# Side-chain swaps in a nanobody against a Hyphomicrobiales protein

The target is a surface antigen domain-containing protein from Hyphomicrobiales.

Target sequence: MTGRLTGGLVGDRSKSRAASETVSAAAAALYAAWQVDDLGRQLDDGDRRLAAEADFVALETGGAGIARDWHNPATGRHGQVTPGPAYAVNQYTCRDFVDAVVVDSRRETRRSTACRQPDGSWRPIS

Starting nanobody, numbered sequentially along the chain: QVQLQESGGGLVQAGGSLRLSCAASGSIGSILEMGWYRQAPGKQRELVAAIYGSGKKFYANSVKGRFTISRDNAANTVYLQMNSLKPEDTAVYYCNVASVNEDLGFYDYWGQGTQVTVSS

Computed backbone of the complex, before any changes:
Amino acid sequence: MTGRLTGGLVGDRSKSRAASETVSAAAAALYAAWQVDDLGRQLDDGDRRLAAEADFVALETGGAGIARDWHNPATGRHGQVTPGPAYAVNQYTCRDFVDAVVVDSRRETRRSTACRQPDGSWRPIS
Amino acid sequence: QVQLQESGGGLVQAGGSLRLSCAASGSIGSILEMGWYRQAPGKQRELVAAIYGSGKKFYANSVKGRFTISRDNAANTVYLQMNSLKPEDTAVYYCNVASVNEDLGFYDYWGQGTQVTVSS
């Protein structure tokens, strides 16, 4: 785990905030999908970042049927992501996955599919 | 199908203790979360304590150090030991079990709730 240091950049306070709150490059497409999703719009940016990073780890390293959890201590929101088995579509490895999130004491789910890209990221296709 | 059987609620004086239990029976699948939520009159339901599928435990700040969650892995039973109870703990307590099957089917089971009343 590596912290970001922004020393000496006086004019970058809004950029520093944006940089300190960005997801990893490998999870960026997953985060973008959360931002436009109906369930994701009920979350704040911190929730969506945690969920997207959990999605990436589950897709990249998770066993089929094995959930990975996330918890945002700032908002009290939490969720889990469960990947399905990997399968091939042409040259890509793809997986279905389910996100479950608790919002306002209601648990809601989102089923999605993503495929691994040559650069090591995962891109949602549904 | 999964059935949840809750027990352990009731009336207790401040400073007292209660132990809630919730047994899940039937074909559960892979556990995402087992835990306890509560809802006081006029308040939103809140997470009190949970054990996630990873085994990681979570406690709301208002109950840390007073409440202990535990699970009997063989029996799919979750317990909430509530010590040093305060009137502010008065609520209906709900058991929750969330799971996923091999086809990524999602299931969210809730108990009927058990009243906990803490008198001053």

Every structure and outcome here is a computer prediction of the interface, and none is a laboratory measurement.

## Step 1: A to F at position 98

Swapping A to F at position 98, in the binder's CDR3, is predicted to diminish binding. The alanine rests against target R107, and the larger ring also reaches target A100. Packing grows elsewhere too, but binder E33 loses its hydrogen bonds to target H78 and Q80, and binder L32 leaves Q80. The added bulk seems to cost more in polar contacts than it returns. The starting design remains the running best.

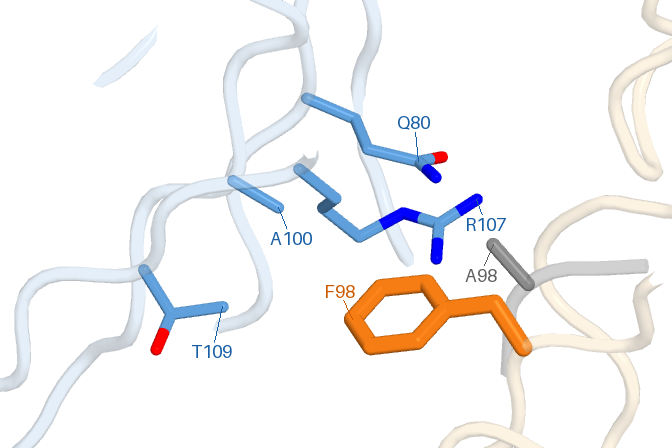
A to F at position 98 near target Q80, A100, R107 and T109, with the old side chain gray, the new one orange and target residues blue. The close-ups each come from a single predicted structure, whose polar contacts are dashed; only those that persist from model to model count as bonds in the text.

## Step 2: S to Y at position 54

The calculation strongly disfavors S to Y at position 54, in CDR2. The serine hydrogen-bonds to target D69, whereas the tyrosine variant cannot be placed reliably on the target. Tyrosine also has a hydroxyl, but probably holds it too far from the backbone to serve. Serine stays.

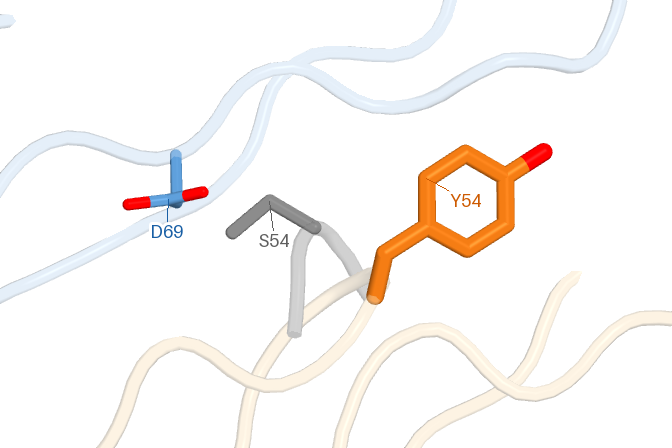
S to Y at position 54 beside target D69, with the variant laid onto the earlier pose.

## Step 3: V to I at position 100

With V to I at position 100, in CDR3, the nanobody is predicted to bind more tightly. Valine touches target T82, and isoleucine keeps that contact while extending to target V98. One extra carbon appears to cover more nonpolar surface on the target's strands without disturbing its neighbors. This variant becomes the running best.

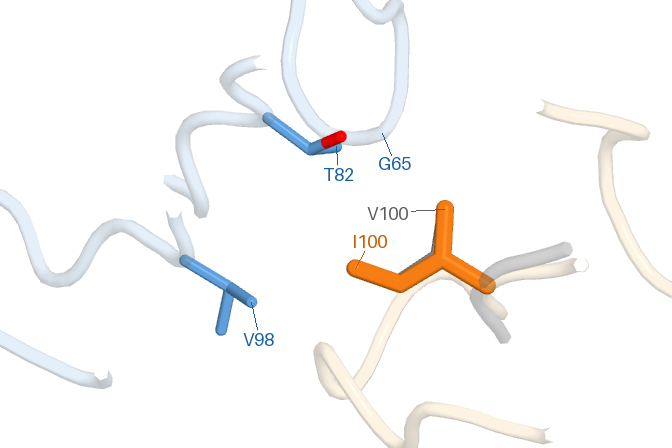
V to I at position 100 with target G65, T82 and V98.

## Step 4: E to P at position 33

E to P at position 33, in CDR1, is predicted to diminish binding sharply. The glutamate hydrogen-bonds to target H78 and Q80 and forms a salt bridge with target R107. Proline can supply none of these and also constrains the backbone. The predicted arrangement of the complex becomes uncertain, and the swap is dropped.

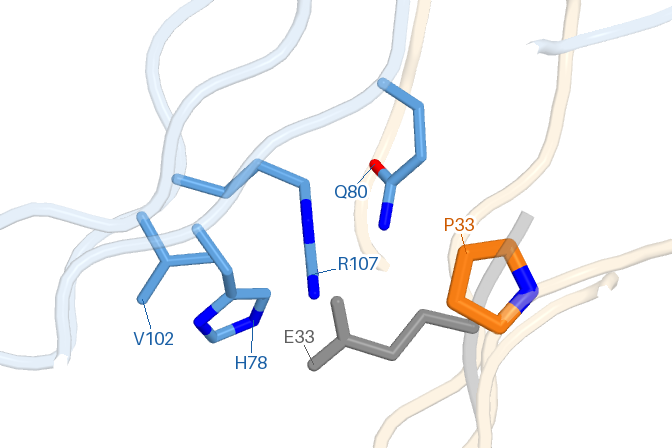
E to P at position 33, overlaid on the earlier pose near target H78, Q80, V102 and R107.

## Step 5: E to V at position 33

The variant with E to V at position 33 is predicted to bind far more weakly. Again, no trustworthy binding position emerges. Valine lacks proline's backbone ring, so the simplest reading of both results is that target H78, Q80 and R107 need the carboxylate. E33 is retained.

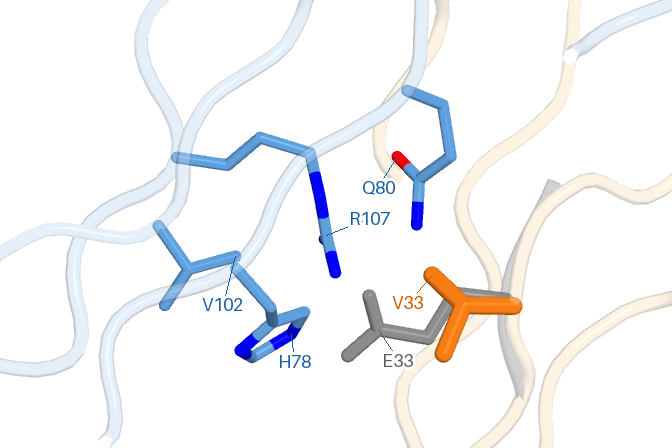
E to V at position 33, overlaid on the earlier pose near target H78, Q80, V102 and R107.

## Step 6: F to P at position 106

F to P at position 106, in CDR3, is heavily disfavored by the calculation. The phenylalanine lies against target R107 and T109, and with proline the docking becomes unreliable. Either the lost aromatic surface or a changed loop shape could be responsible. The running best keeps F106.

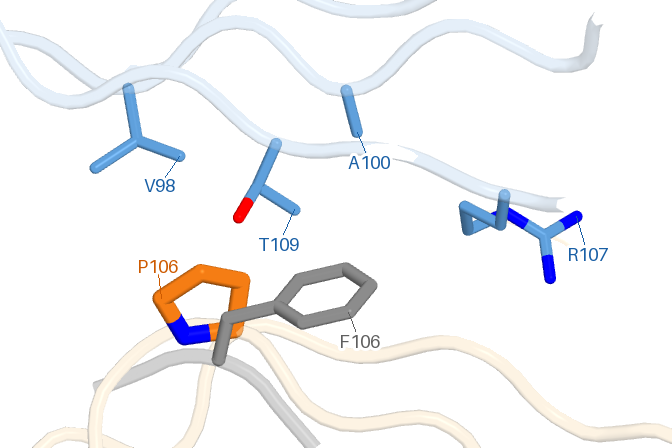
F to P at position 106, set on the earlier pose with target V98, A100, R107 and T109.

## Step 7: F to A at position 58

Predicted binding falls steeply with F to A at position 58, in CDR2. In the running best, the ring contacts target H71 and G76. Alanine makes no lasting contact with the target, and binder L104 also loses touch with target P83. A methyl group is probably too short to reach the histidine, so F58 stays.

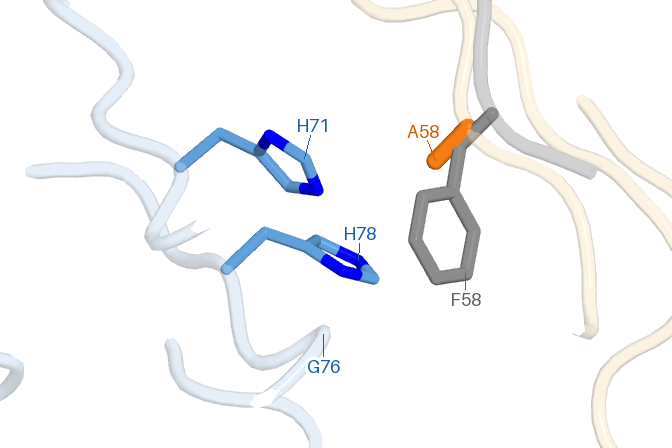
F to A at position 58 with target H71, G76 and H78.

## Step 8: S to Y at position 30

Swapping S to Y at position 30, in CDR1, is predicted to weaken binding. Serine only grazes target G65, and tyrosine merely brushes G65 and A67 in the same target loop. The larger side chain gains no firm hold, though these faint contacts do not explain the decline. The swap is not kept.

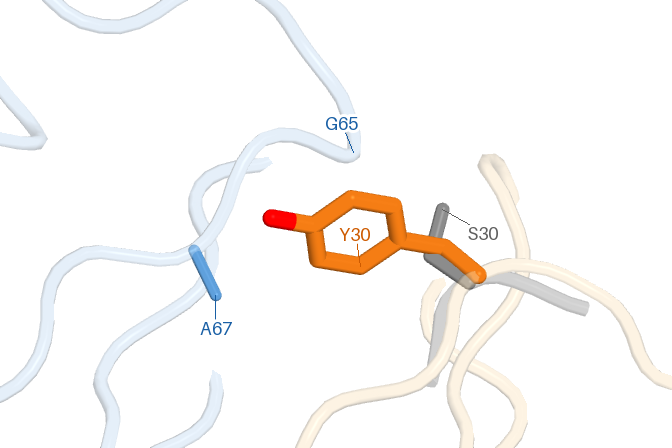
S to Y at position 30 near target G65 and A67.

## Step 9: Y to K at position 52

The calculation strongly disfavors Y to K at position 52, in CDR2. Tyrosine lies against target D69 and H78. Lysine touches D69 and target Q80 and hydrogen-bonds to H78, while the backbone of binder L32 gains a hydrogen bond to Q80. However, binder E33 loses its bond to H78, and lysine forms no salt bridge with D69. The new side chain may be competing with E33 for the histidine. The running best is unchanged.

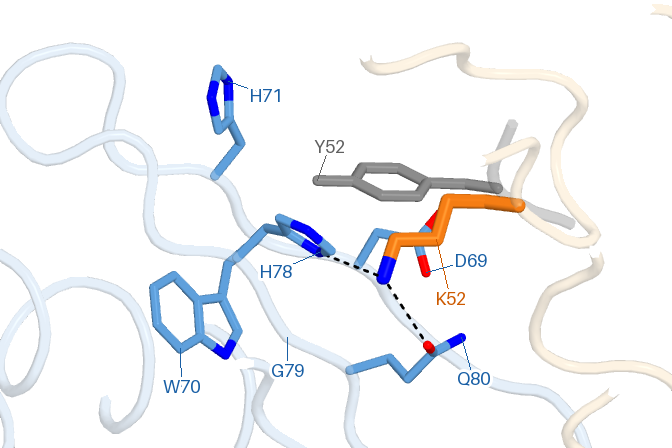
Y to K at position 52 among target D69, W70, H71, H78, G79 and Q80.

## Step 10: L to R at position 104

With L to R at position 104, in CDR3, the nanobody is predicted to bind much more weakly. Leucine nestles among target T82, P83, G84, D96, F97, V98 and R111. The arginine variant has no dependable placement. Although D96 offers a negative charge, a long cation probably fits poorly in this partly nonpolar patch and may be repelled by R111. Leucine stays.

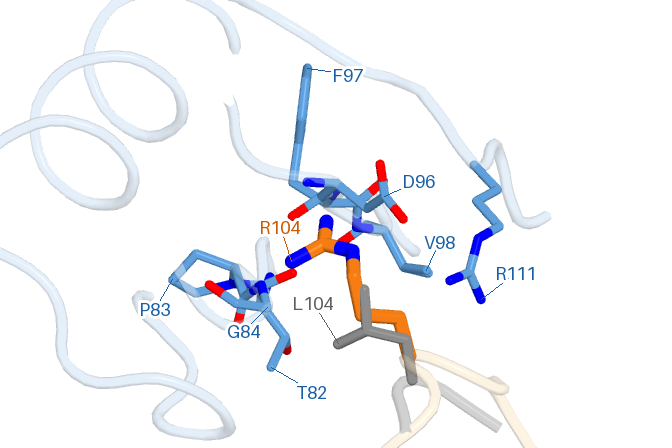
L to R at position 104, laid onto the earlier pose among target T82, P83, G84, D96, F97, V98 and R111.

## Step 11: D to S at position 108

D to S at position 108, in CDR3, brings a large predicted loss of binding. The aspartate forms a salt bridge with target R107, which a short, neutral serine cannot replace, and the prediction no longer settles on a complex. Binder E33 pairs with the same arginine but apparently cannot compensate. D108 is retained.

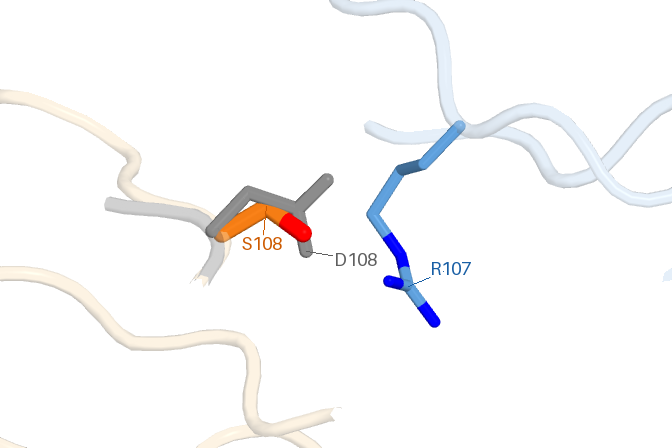
D to S at position 108 beside target R107, with the variant laid onto the earlier pose.

## Step 12: S to H at position 54

Swapping S to H at position 54 is predicted to diminish binding greatly. Histidine could in principle take over serine's hydrogen bond to target D69, yet the modelled docking is unreliable. Together with the tyrosine result, this suggests that the site has little room for a ring. The swap is discarded.

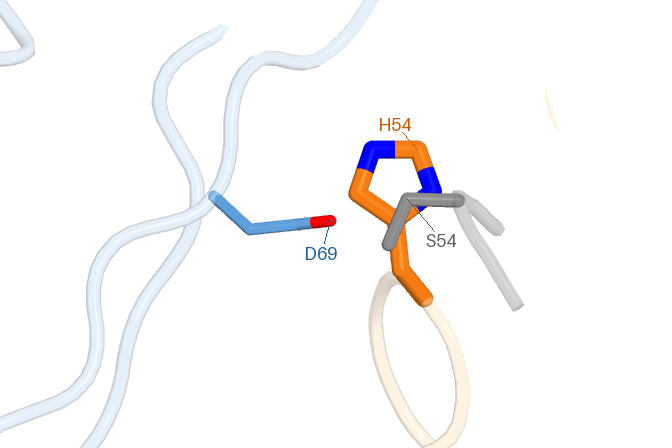
S to H at position 54 beside target D69.

## Step 13: S to Y at position 54, with I100 present

S to Y at position 54, now made on the running best with I100, is again strongly disfavored by the calculation. The serine that bonds to target D69 is gone, and the complex is as undefined as in step 2. The extra packing in CDR3 does not appear to offset this, so S54 remains.

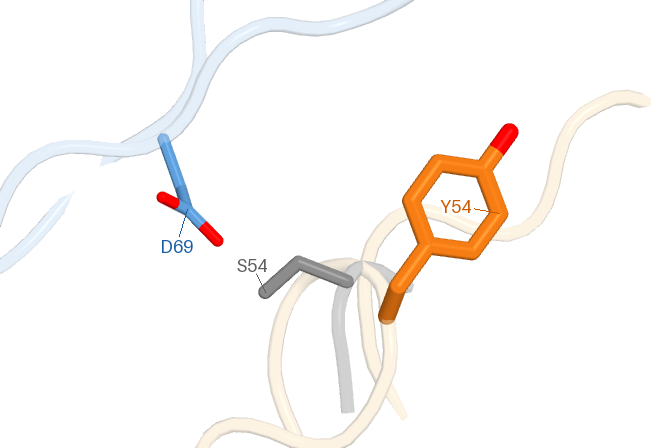
S to Y at position 54, overlaid on the earlier pose next to target D69.

## Step 14: Y to N at position 52

Y to N at position 52 is predicted to boost binding. Tyrosine's packing against target D69 and H78 gives way to a hydrogen bond from asparagine to D69, and binder framework residue L47 gains contact with target S105. Unlike lysine, the short, neutral amide engages the aspartate without costing binder E33 its bond to H78, which may explain the difference. The design carrying N52 and I100 becomes the running best.

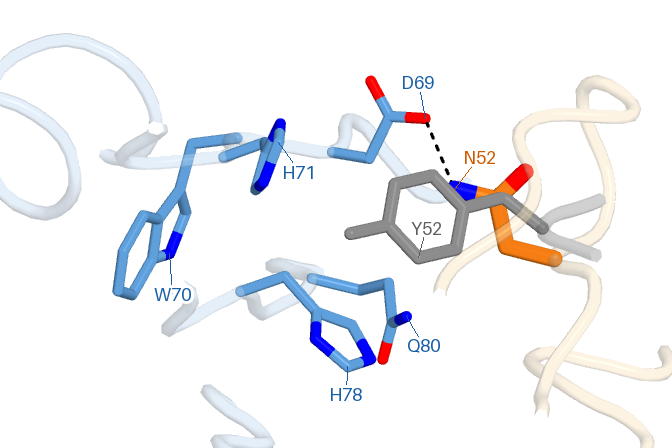
Y to N at position 52 among target D69, W70, H71, H78 and Q80.

## Step 15: N to D at position 52

The variant with N to D at position 52 is predicted to bind far more weakly. Asparagine can donate a hydrogen bond to target D69, whereas aspartate has nearly the same shape but presents a negative charge. No convincing complex is found, plausibly because the two carboxylates repel each other. N52 stays.

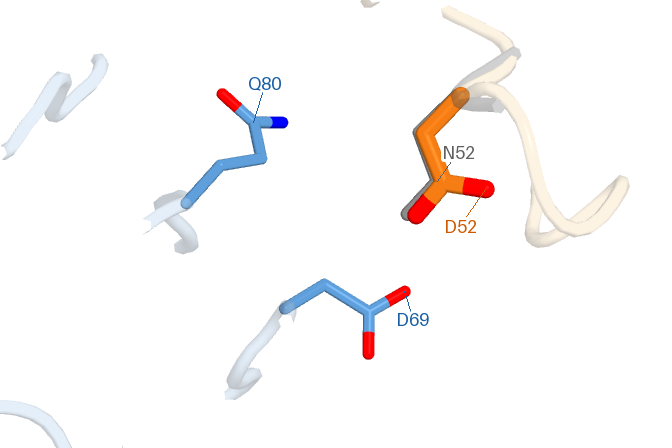
N to D at position 52, set on the earlier pose near target D69 and Q80.

## Step 16: F to V at position 58

The calculation weighs heavily against F to V at position 58. In the running best, the ring lies against target H71 and H78, and with valine the binder's placement becomes doubtful. As alanine also suggests, nonpolar character alone seems insufficient without the reach and flat face of the ring. The swap is dropped.

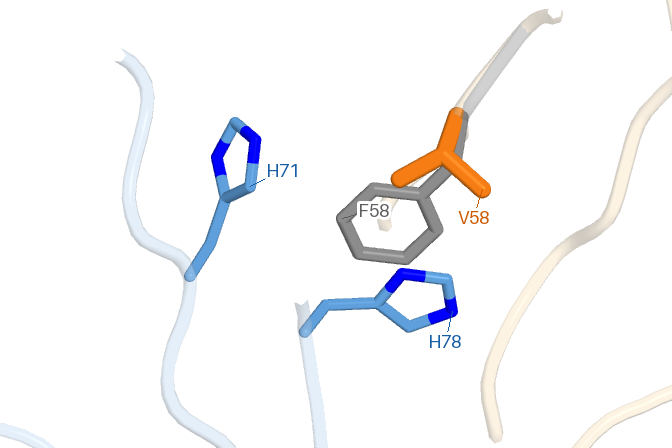
F to V at position 58, laid onto the earlier pose beside target H71 and H78.

## Step 17: A to F at position 98, with N52 and I100 present

On the running best, A to F at position 98 is predicted to diminish binding severely. Alanine contacts only target R107, while the ring adds target A100 and T109, and binder F106 gains target V98. In exchange, binder E33 loses its hydrogen bond to target Q80, binder Y37 leaves target S105, and binder L104 leaves target T82. As in step 1, bulk here seems to pry other contacts apart. Alanine is kept.

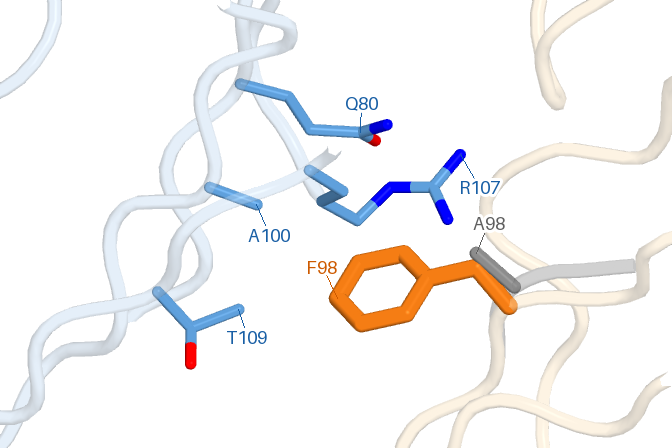
A to F at position 98 with target Q80, A100, R107 and T109.

## Step 18: F to D at position 58

With F to D at position 58, predicted binding is much weaker. Aspartate holds no stable contact where the ring meets target H71 and H78, and the binder shifts on the target. Binder E33 loses its bond to target Q80, binder Y37 parts from target S105, and the backbone of binder L47 loses its hydrogen bond to S105. The ring may therefore help orient the whole nanobody. F58 remains.

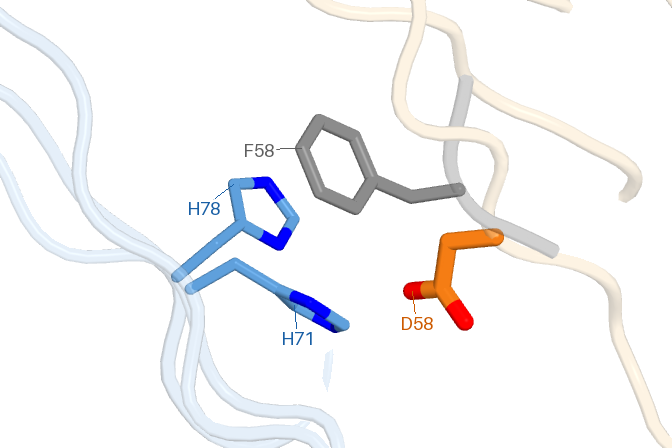
F to D at position 58 beside target H71 and H78.

## The resulting design

The best design overall is that of step 14, which carries V to I at position 100 and Y to N at position 52. It is predicted to bind far more tightly than the starting nanobody, and its interface is modelled with confidence.

Final sequence: QVQLQESGGGLVQAGGSLRLSCAASGSIGSILEMGWYRQAPGKQRELVAAINGSGKKFYANSVKGRFTISRDNAANTVYLQMNSLKPEDTAVYYCNVASINEDLGFYDYWGQGTQVTVSS

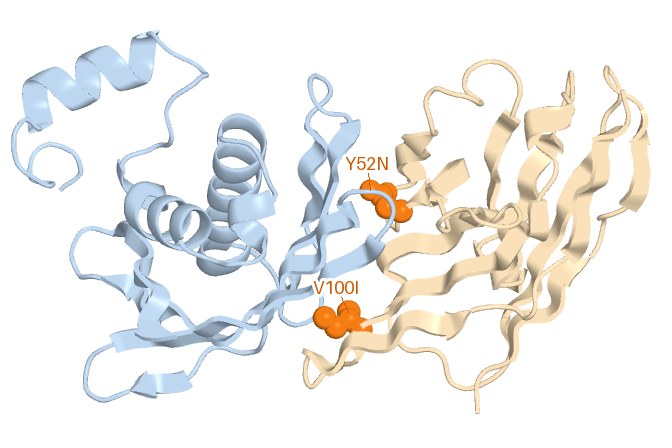
The whole final complex, with the target pale blue, the binder pale orange and the side chains that differ from the start as orange spheres.

## What this target wants from a binder

The predictions favor acidic side chains at binder positions 33 and 108, both paired with target R107, with E33 also bonding to target H78 and Q80. Around target D69, they favor compact, neutral hydrogen-bond donors, namely asparagine at binder position 52 and serine at 54. Binder K56 adds a salt bridge to D69, though no swap tests its importance.

For packing, the calculation prefers phenylalanine at binder position 58 against target H71 and H78, and at 106 against target R107 and T109. It favors leucine at 104, in the patch stretching from target T82 to R111, and isoleucine at 100, reaching target T82 and V98. Binder position 98 does better as a small alanine.

The swaps to avoid, by these predictions, remove either acid, replace either phenylalanine with something smaller, introduce a charge at 52 or 104, or put a ring at 30, 54 or 98. Added contacts are favored here only when the polar network around binder E33 stays intact.